The target was BolA, a cell division protein from Gammaproteobacteria. Its site combined a helical face, where leucines lay among lysines, with the edge of a neighboring β-strand. The binder was a 125-residue nanobody.

Target sequence: MEIDDVKNLIVRQVPDAEIYVQGEGCNFSVDVISESFSGISKLNRQKKVLSAIKDQLATGEIHAMSVKAFTPEEWKALTLVSIQ

Starting nanobody: QVQLQESGGGLVQAGGSLRLSCAASGRTSDIVIMGWFRQAPGKEREFVAAIELLVGVLKYVDSVKGRFTISRDNSKNTVYLEMNSLKPEDTAVYYCGADTDLYYVSFDEPAFDYWGQGTQVTVSS

Co-folded model of the target and the binder:
Amino acid sequence: MEIDDVKNLIVRQVPDAEIYVQGEGCNFSVDVISESFSGISKLNRQKKVLSAIKDQLATGEIHAMSVKAFTPEEWKALTLVSIQ
Amino acid sequence: QVQLQESGGGLVQAGGSLRLSCAASGRTSDIVIMGWFRQAPGKEREFVAAIELLVGVLKYVDSVKGRFTISRDNSKNTVYLEMNSLKPEDTAVYYCGADTDLYYVSFDEPAFDYWGQGTQVTVSS
Repeated sequence: MEIDDVKNLIVRQVPDAEIYVQGEGCNFSVDVISESFSGISKLNRQKKVLSAIKDQLATGEIHAMSVKAFTPEEWKALTLVSIQ
Repeated sequence: QVQLQESGGGLVQAGGSLRLSCAASGRTSDIVIMGWFRQAPGKEREFVAAIELLVGVLKYVDSVKGRFTISRDNSKNTVYLEMNSLKPEDTAVYYCGADTDLYYVSFDEPAFDYWGQGTQVTVSS
């Protein structure tokens, strides 16, 4: 699978998301930023993102995925620390 | 921190059926994958089946597809392996395993952190 394919799958499930994808072949790392994660537990954020690629996990088109899900506020706080 | 207890093994004739159960206890909220490996005498342990508990993805080794079914109860603390059309080649100790890494999901080689003691399945010809 290509990085853009992973991005497009996740956008279907989280339409307002800003998505950063790294990886190659069938192993990917994603950061997903969406206001829709506000008030949602880490577990339920994981479920929402993983549900977008459930079929690809089942077929083996994706073998492994690292998922980190943030609100825009959480992402901004992390970015500000990195700049400093 | 997670304990796994298998049950349901036994002796069965070829063509028969068995149902294995694996009950998890302890810090079960951390479990993201549960599954089954088996080890025949003189052979390496081999993957049989797994279920990813967040979104319900199932995986089977090719040799058991169509014959074995992995499932869970609604609590997500118990996983079952329905074994149908059993063959002598299915004879092994069956181990339940669990993976607890929330942020990383891998199915190509499940890495279980916790293991049960195993249950013997013997299929007579």

Every structure and outcome here was computed, and no binding was tested by experiment. Numbering runs sequentially along each chain and follows no antibody scheme. All edits were made in the binder, and each mutant was compared with its parent, the best design up to that point.

In the starting model, CDR2 laid L54, V55 and V57 against the target's helical face, between L43 and A58. CDR3 ran alongside the strand, with the backbones of Y103, V105 and F107 hydrogen-bonded to those of target V67, M65 and H63, respectively. Binder D108 also formed a hydrogen bond to target H63.

The first mutant, V57→D, changed a CDR2 valine that rested on target K54, L57 and A58. It was disfavored by the calculation, and no reliable binding pose emerged. Although aspartate could in principle pair with the lysine, the cost of pressing a charge against leucine and alanine probably outweighed that benefit.

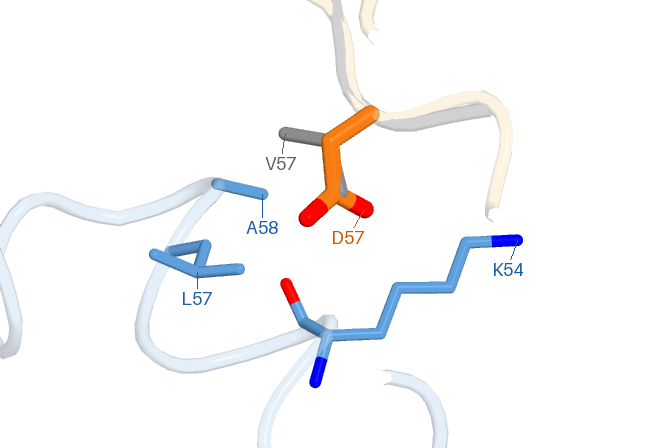
V57→D laid onto the parent's pose, with the old side chain in gray, the new one in orange, and target K54, L57 and A58 in blue. Only one of the repeated predictions is pictured each time, with dashes for its possible hydrogen bonds; the text counts only contacts that most of the models share.

L102→F + Y103→L + S106→A altered CDR3, where L102 touched target Q46, Y103 paired with the V67 backbone, and S106 grazed H63 and A64. The calculation disfavored the combination and could not place it with confidence. Reshaping these side chains may have disturbed the strand pairing, but no single edit could be blamed.

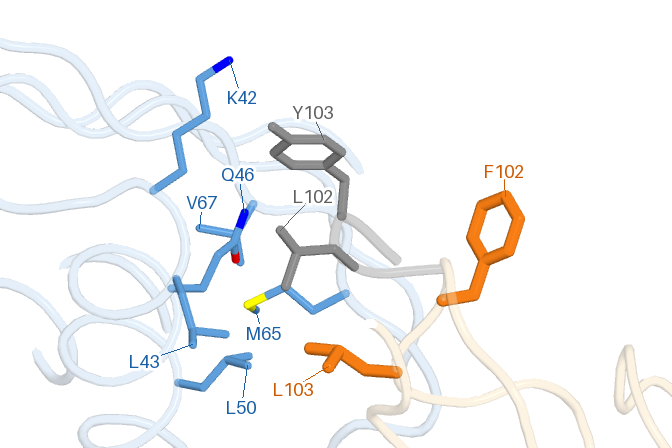
Y103→L and L102→F laid onto the parent's pose, near target K42, L43, Q46 and V67.

In L54→T + V57→L, the original leucine lay against target L43 and L50, and the valine against K54, L57 and A58. This mutant was disfavored, and its pose was uncertain. Threonine offers less nonpolar surface than leucine, while leucine branches farther from the backbone than valine, so either edit could have loosened the fit of CDR2.

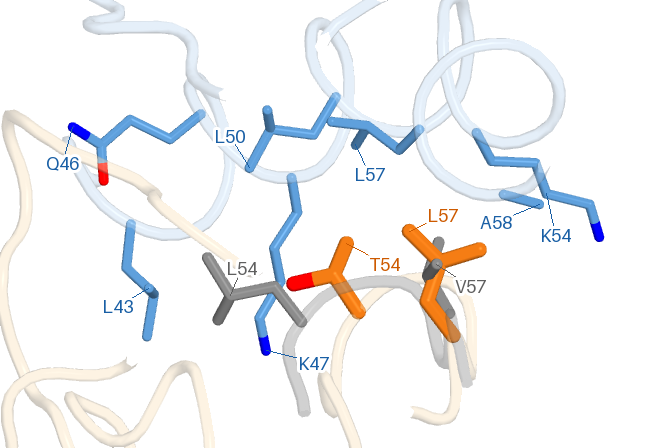
L54→T and V57→L beside target L43, L50, K54, L57 and A58.

Y104→W + F107→I replaced a tyrosine lying over target A64 and S66 and a phenylalanine whose backbone bonded to H63. The pair was disfavored by the calculation, with no dependable complex to inspect. Tryptophan may have been too bulky above the strand, or isoleucine may have changed the shape of the loop.

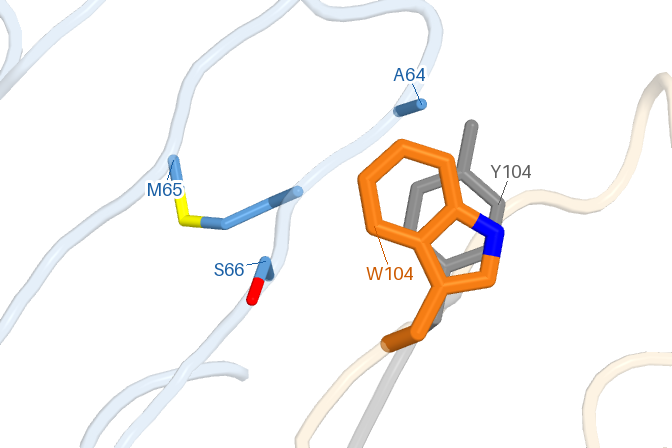
Y104→W with target A64, M65 and S66.

S29→G + V105→I joined an edit in CDR1, where serine had no lasting target contact, to one at a valine that touched target L50 and paired with the M65 backbone. The calculation favored this mutant, and it became the parent. I105 kept the valine's contacts, and G29 gained none. A fuller fit against L50 or greater backbone freedom in CDR1 could have helped, but the contacts did not say which.

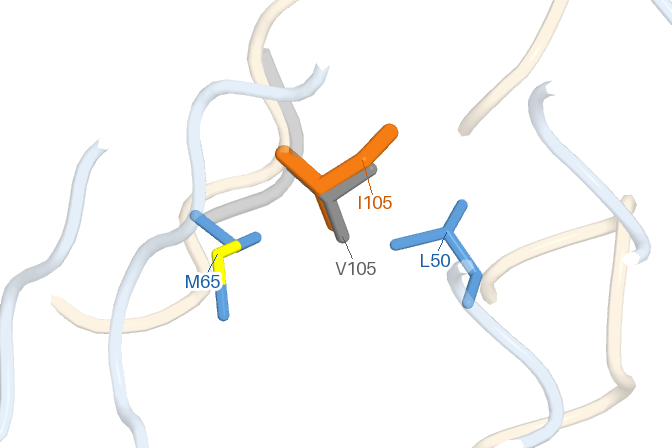
V105→I with target L50 and M65.

Y103→M + D108→N involved the tyrosine paired with target V67 and the aspartate that leaned on and hydrogen-bonded to H63. It was strongly disfavored, leaving no trustworthy pose. Methionine can make the same backbone bond and asparagine can still form hydrogen bonds, so the loss of the ring, the charge or both was a plausible cause.

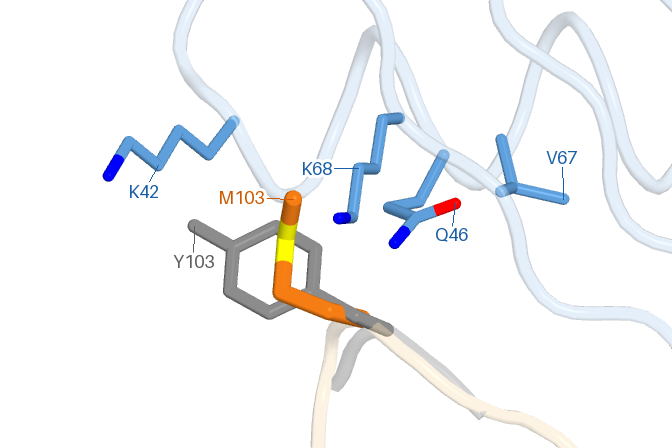
Y103→M among target K42, Q46, V67 and K68.

Y103→S + F107→Q put polar side chains on the residues whose backbones bonded to target V67 and H63. The calculation strongly disfavored it and found no convincing placement. Side chains influence whether a backbone stays extended, and removing both aromatic rings may have left CDR3 less able to hold its pairing shape.

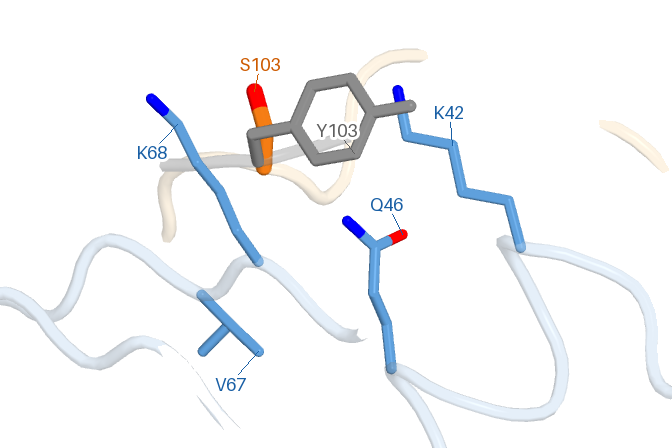
Y103→S near target K42, Q46, V67 and K68.

Y103→P changed only the tyrosine that paired with the backbone of target V67. This edit was heavily disfavored, and the pose became unreliable. Proline lacks an amide hydrogen and restricts backbone rotation, both of which suit strand pairing poorly. Losing the tyrosine itself may also have mattered, since the earlier mutants without it fared badly too.

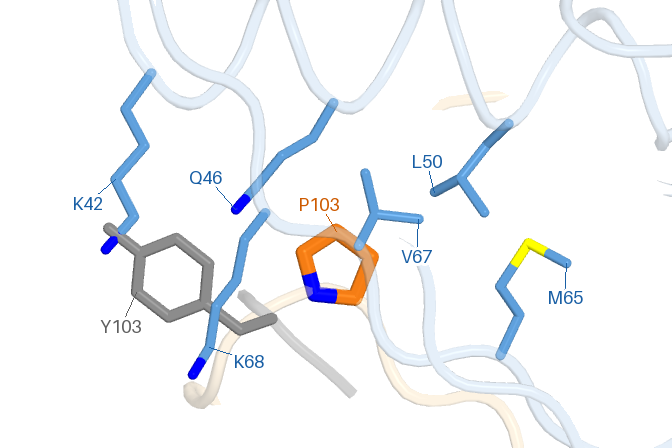
Y103→P with target Q46, M65, V67 and K68.

V55→E altered a CDR2 valine that nestled against target L50, S51 and K54, with a backbone hydrogen bond to K54. It was disfavored by a wide margin, and its contacts could not be assigned with confidence. The nearby lysines apparently did not compensate for placing a long, charged side chain beside L50.

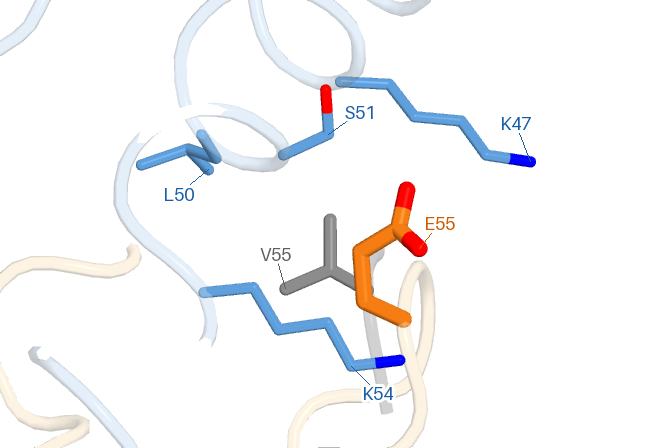
V55→E laid onto the parent's pose, beside target K47, L50, S51 and K54.

V57→I added one carbon to the side chain resting on target K54, L57 and A58. The edit was strongly favored by the calculation and was carried forward. I57 kept the same partners, while binder L54 gained contact with target K47 and binder I105 with target L57. The backbone bond from F107 to target H63 disappeared. Isoleucine probably filled the nonpolar patch better while preserving valine's β-branching, letting both loops settle against the helical face.

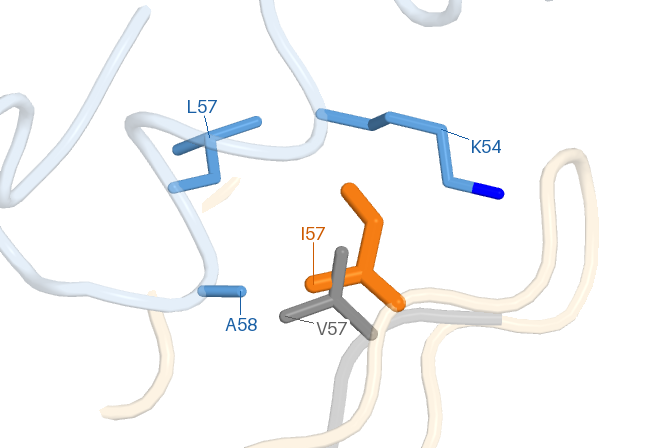
V57→I against target K54, L57 and A58.

Y103→I + I105→R was made in this new parent, where Y103 touched target Q46 and K68 as well as pairing with V67, and I105 lay on L50 and L57 while pairing with M65. The calculation heavily disfavored the mutant, and no credible pose remained. Arginine's charge seemed a poor match for the leucines, although removal of the tyrosine could also explain the result.

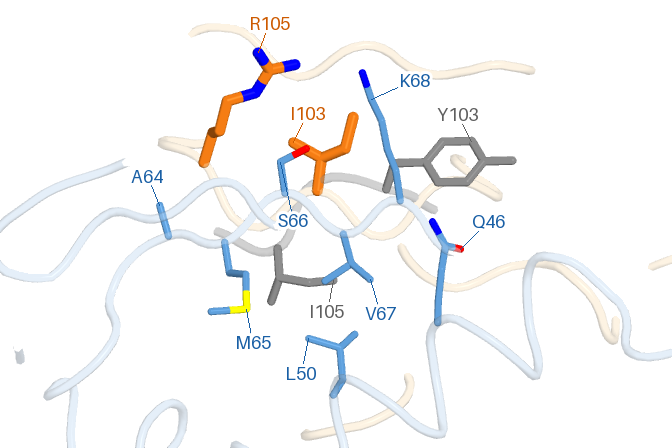
Y103→I and I105→R with target Q46, L50, M65, V67 and K68.

S106→N enlarged a serine that only brushed target H63 and A64. It was strongly disfavored. The nanobody still docked in the model, with N106 against A64, but Y103 lost contact with target Q46 and I105 with target L57. The larger side chain may have nudged CDR3 out of position, gaining a local contact at its neighbors' expense.

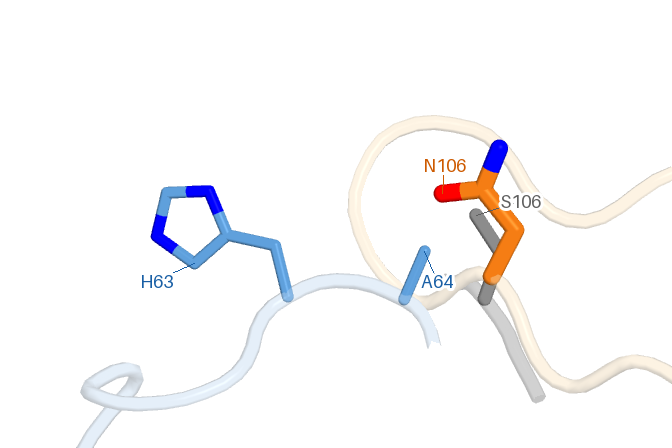
S106→N beside target H63 and A64.

M34→V + I105→V + S106→N combined the same serine edit with changes to a CDR1 methionine lacking stable target contact and the isoleucine on target L50 and L57. The calculation neither favored nor disfavored it, so the parent stayed. V105 kept the isoleucine's contacts, N106 met target A64, and D108 no longer leaned on target H63. Asparagine's cost thus depended on its surroundings. The smaller valine may have made room for it, though an indirect effect of V34 was also possible.

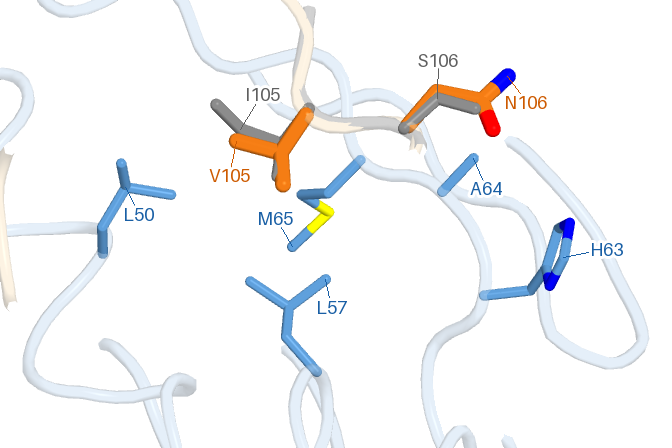
I105→V and S106→N with target L50, L57, H63, A64 and M65.

L54→W + V55→L + I105→V changed residues that converged on target L50. Of these, L54 also touched target L43 and K47, V55 touched K47 and S51, and I105 touched L57. The mutant was strongly disfavored by the calculation and had no well-defined pose. Because valine at 105 had been tolerated before, crowding from the larger CDR2 side chains was the likelier cause.

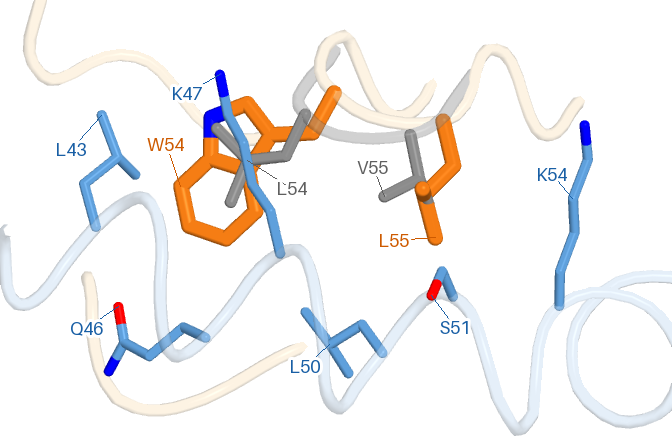
L54→W and V55→L near target L43, K47, L50, S51 and K54.

L54→E + G56→Q + S106→M replaced the leucine on target L43, K47 and L50, a glycine that skimmed K54, and the serine beside H63 and A64. The calculation disfavored it by a large margin, leaving the docking unresolved. A carboxylate near the target's leucines could have been responsible, as could the added bulk at either small residue.

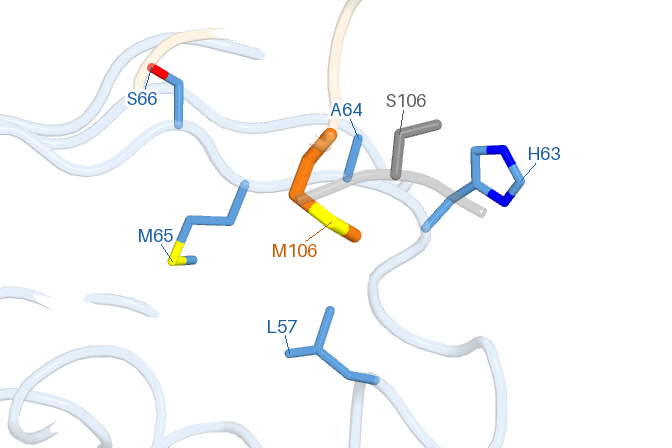
S106→M with target L57, H63, A64, M65 and S66.

V32→T + D99→Q + I105→V altered a CDR1 and a CDR3 residue with no persistent target contacts, along with the isoleucine that lay on target L50 and L57 and paired with M65. This mutant was favored and became the parent. V105 preserved those interactions, and neither T32 nor Q99 engaged the target steadily, so the contacts did not explain the gain. An effect on loop conformation was possible, but no edit could be credited alone.

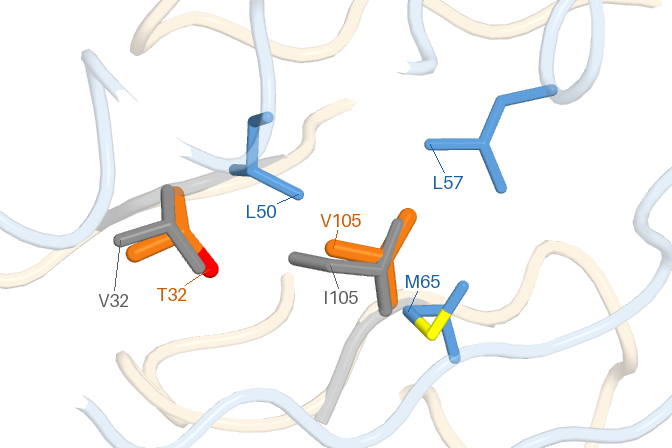
I105→V and V32→T, shown with target L50, L57 and M65.

In L54→R + G56→N + L102→Y, the old L54 touched target L43, K47 and L50, and G56 grazed K54. L102 lay against target K42, L43 and Q46, with a backbone hydrogen bond to Q46. The calculation showed no real preference, and the parent was kept. Y102 added hydrogen bonds to the backbone of target K42 and L43, but R54 no longer reached L50, and V55 lost its packing against S51 and K54. Binder Y103 shifted from target Q46 to K68. The new polar bonds may have roughly offset the lost packing.

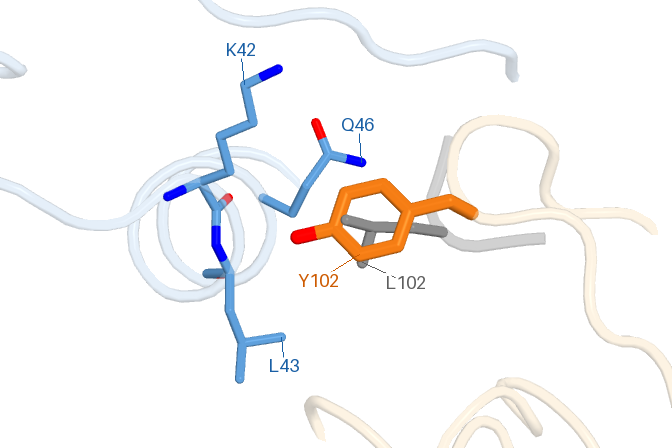
L102→Y beside target K42, L43 and Q46.

L54→A + V105→I shortened the leucine on target L43, K47 and L50 and lengthened the valine on L50 and L57. It was disfavored by the calculation. A54 retained only K47, I105 kept the valine's partners, and Y103 again traded target Q46 for K68. Since isoleucine at 105 had served in earlier parents, the lost contact between position 54 and the target's leucines was the more likely cost.

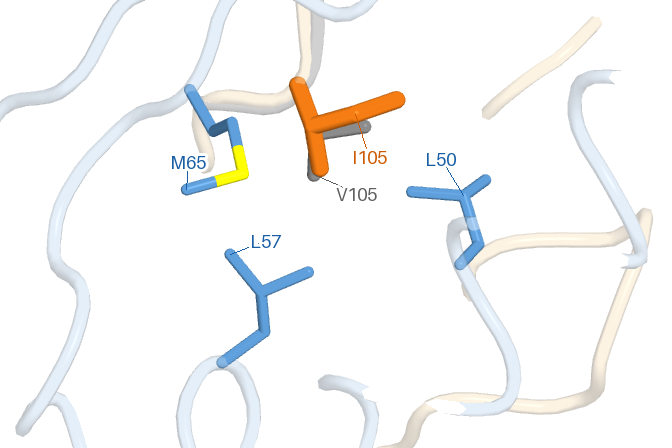
V105→I with target L50, L57 and M65.

The best design overall carried S29→G + V32→T + V57→I + D99→Q, with position 105 back at its original valine. The calculation strongly favored it over the starting nanobody, and its interface was predicted with confidence.

Final nanobody: QVQLQESGGGLVQAGGSLRLSCAASGRTGDITIMGWFRQAPGKEREFVAAIELLVGILKYVDSVKGRFTISRDNSKNTVYLEMNSLKPEDTAVYYCGAQTDLYYVSFDEPAFDYWGQGTQVTVSS

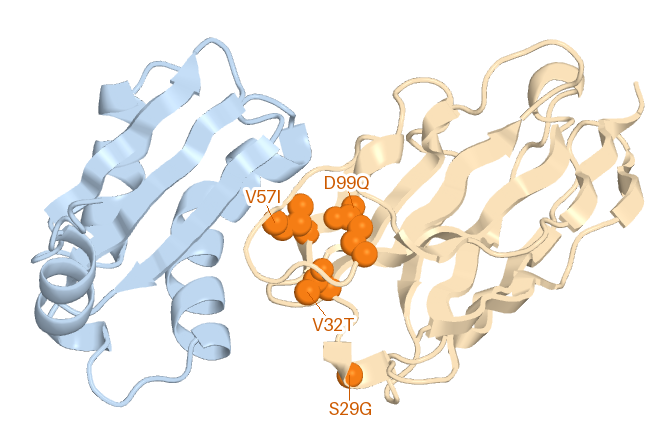
The whole final complex, with the target in pale blue, the binder in pale orange, and side chains that differ from the start as orange spheres.

Taken together, the predictions favored a binder that covered BolA's helical leucines with medium-sized aliphatic side chains and paired CDR3 with the strand edge. In CDR2 that meant L54, V55 and I57, the last being the only edit shown to help by itself. Acidic residues at 55 or 57 were disfavored despite the target's lysines, as was enlarging 54 and 55 together. Arginine at 54 broke even, but only appeared alongside other edits. Binder position 105 linked the helical face to the strand and accepted valine or isoleucine, with no isolated comparison between them.

Along CDR3, the predictions favored keeping the backbone bonds from Y103 and V105 to target V67 and M65. Around them sat L102 near target Q46, where tyrosine was tolerated in combination, Y104 over target A64 to S66, a small serine at 106, and D108 at target H63. Every mutant that replaced Y103 was disfavored, though only proline was tested alone. The features to avoid were charge at 55, 57 and probably 105, proline in the pairing strand, and extra bulk at 106 without accompanying changes.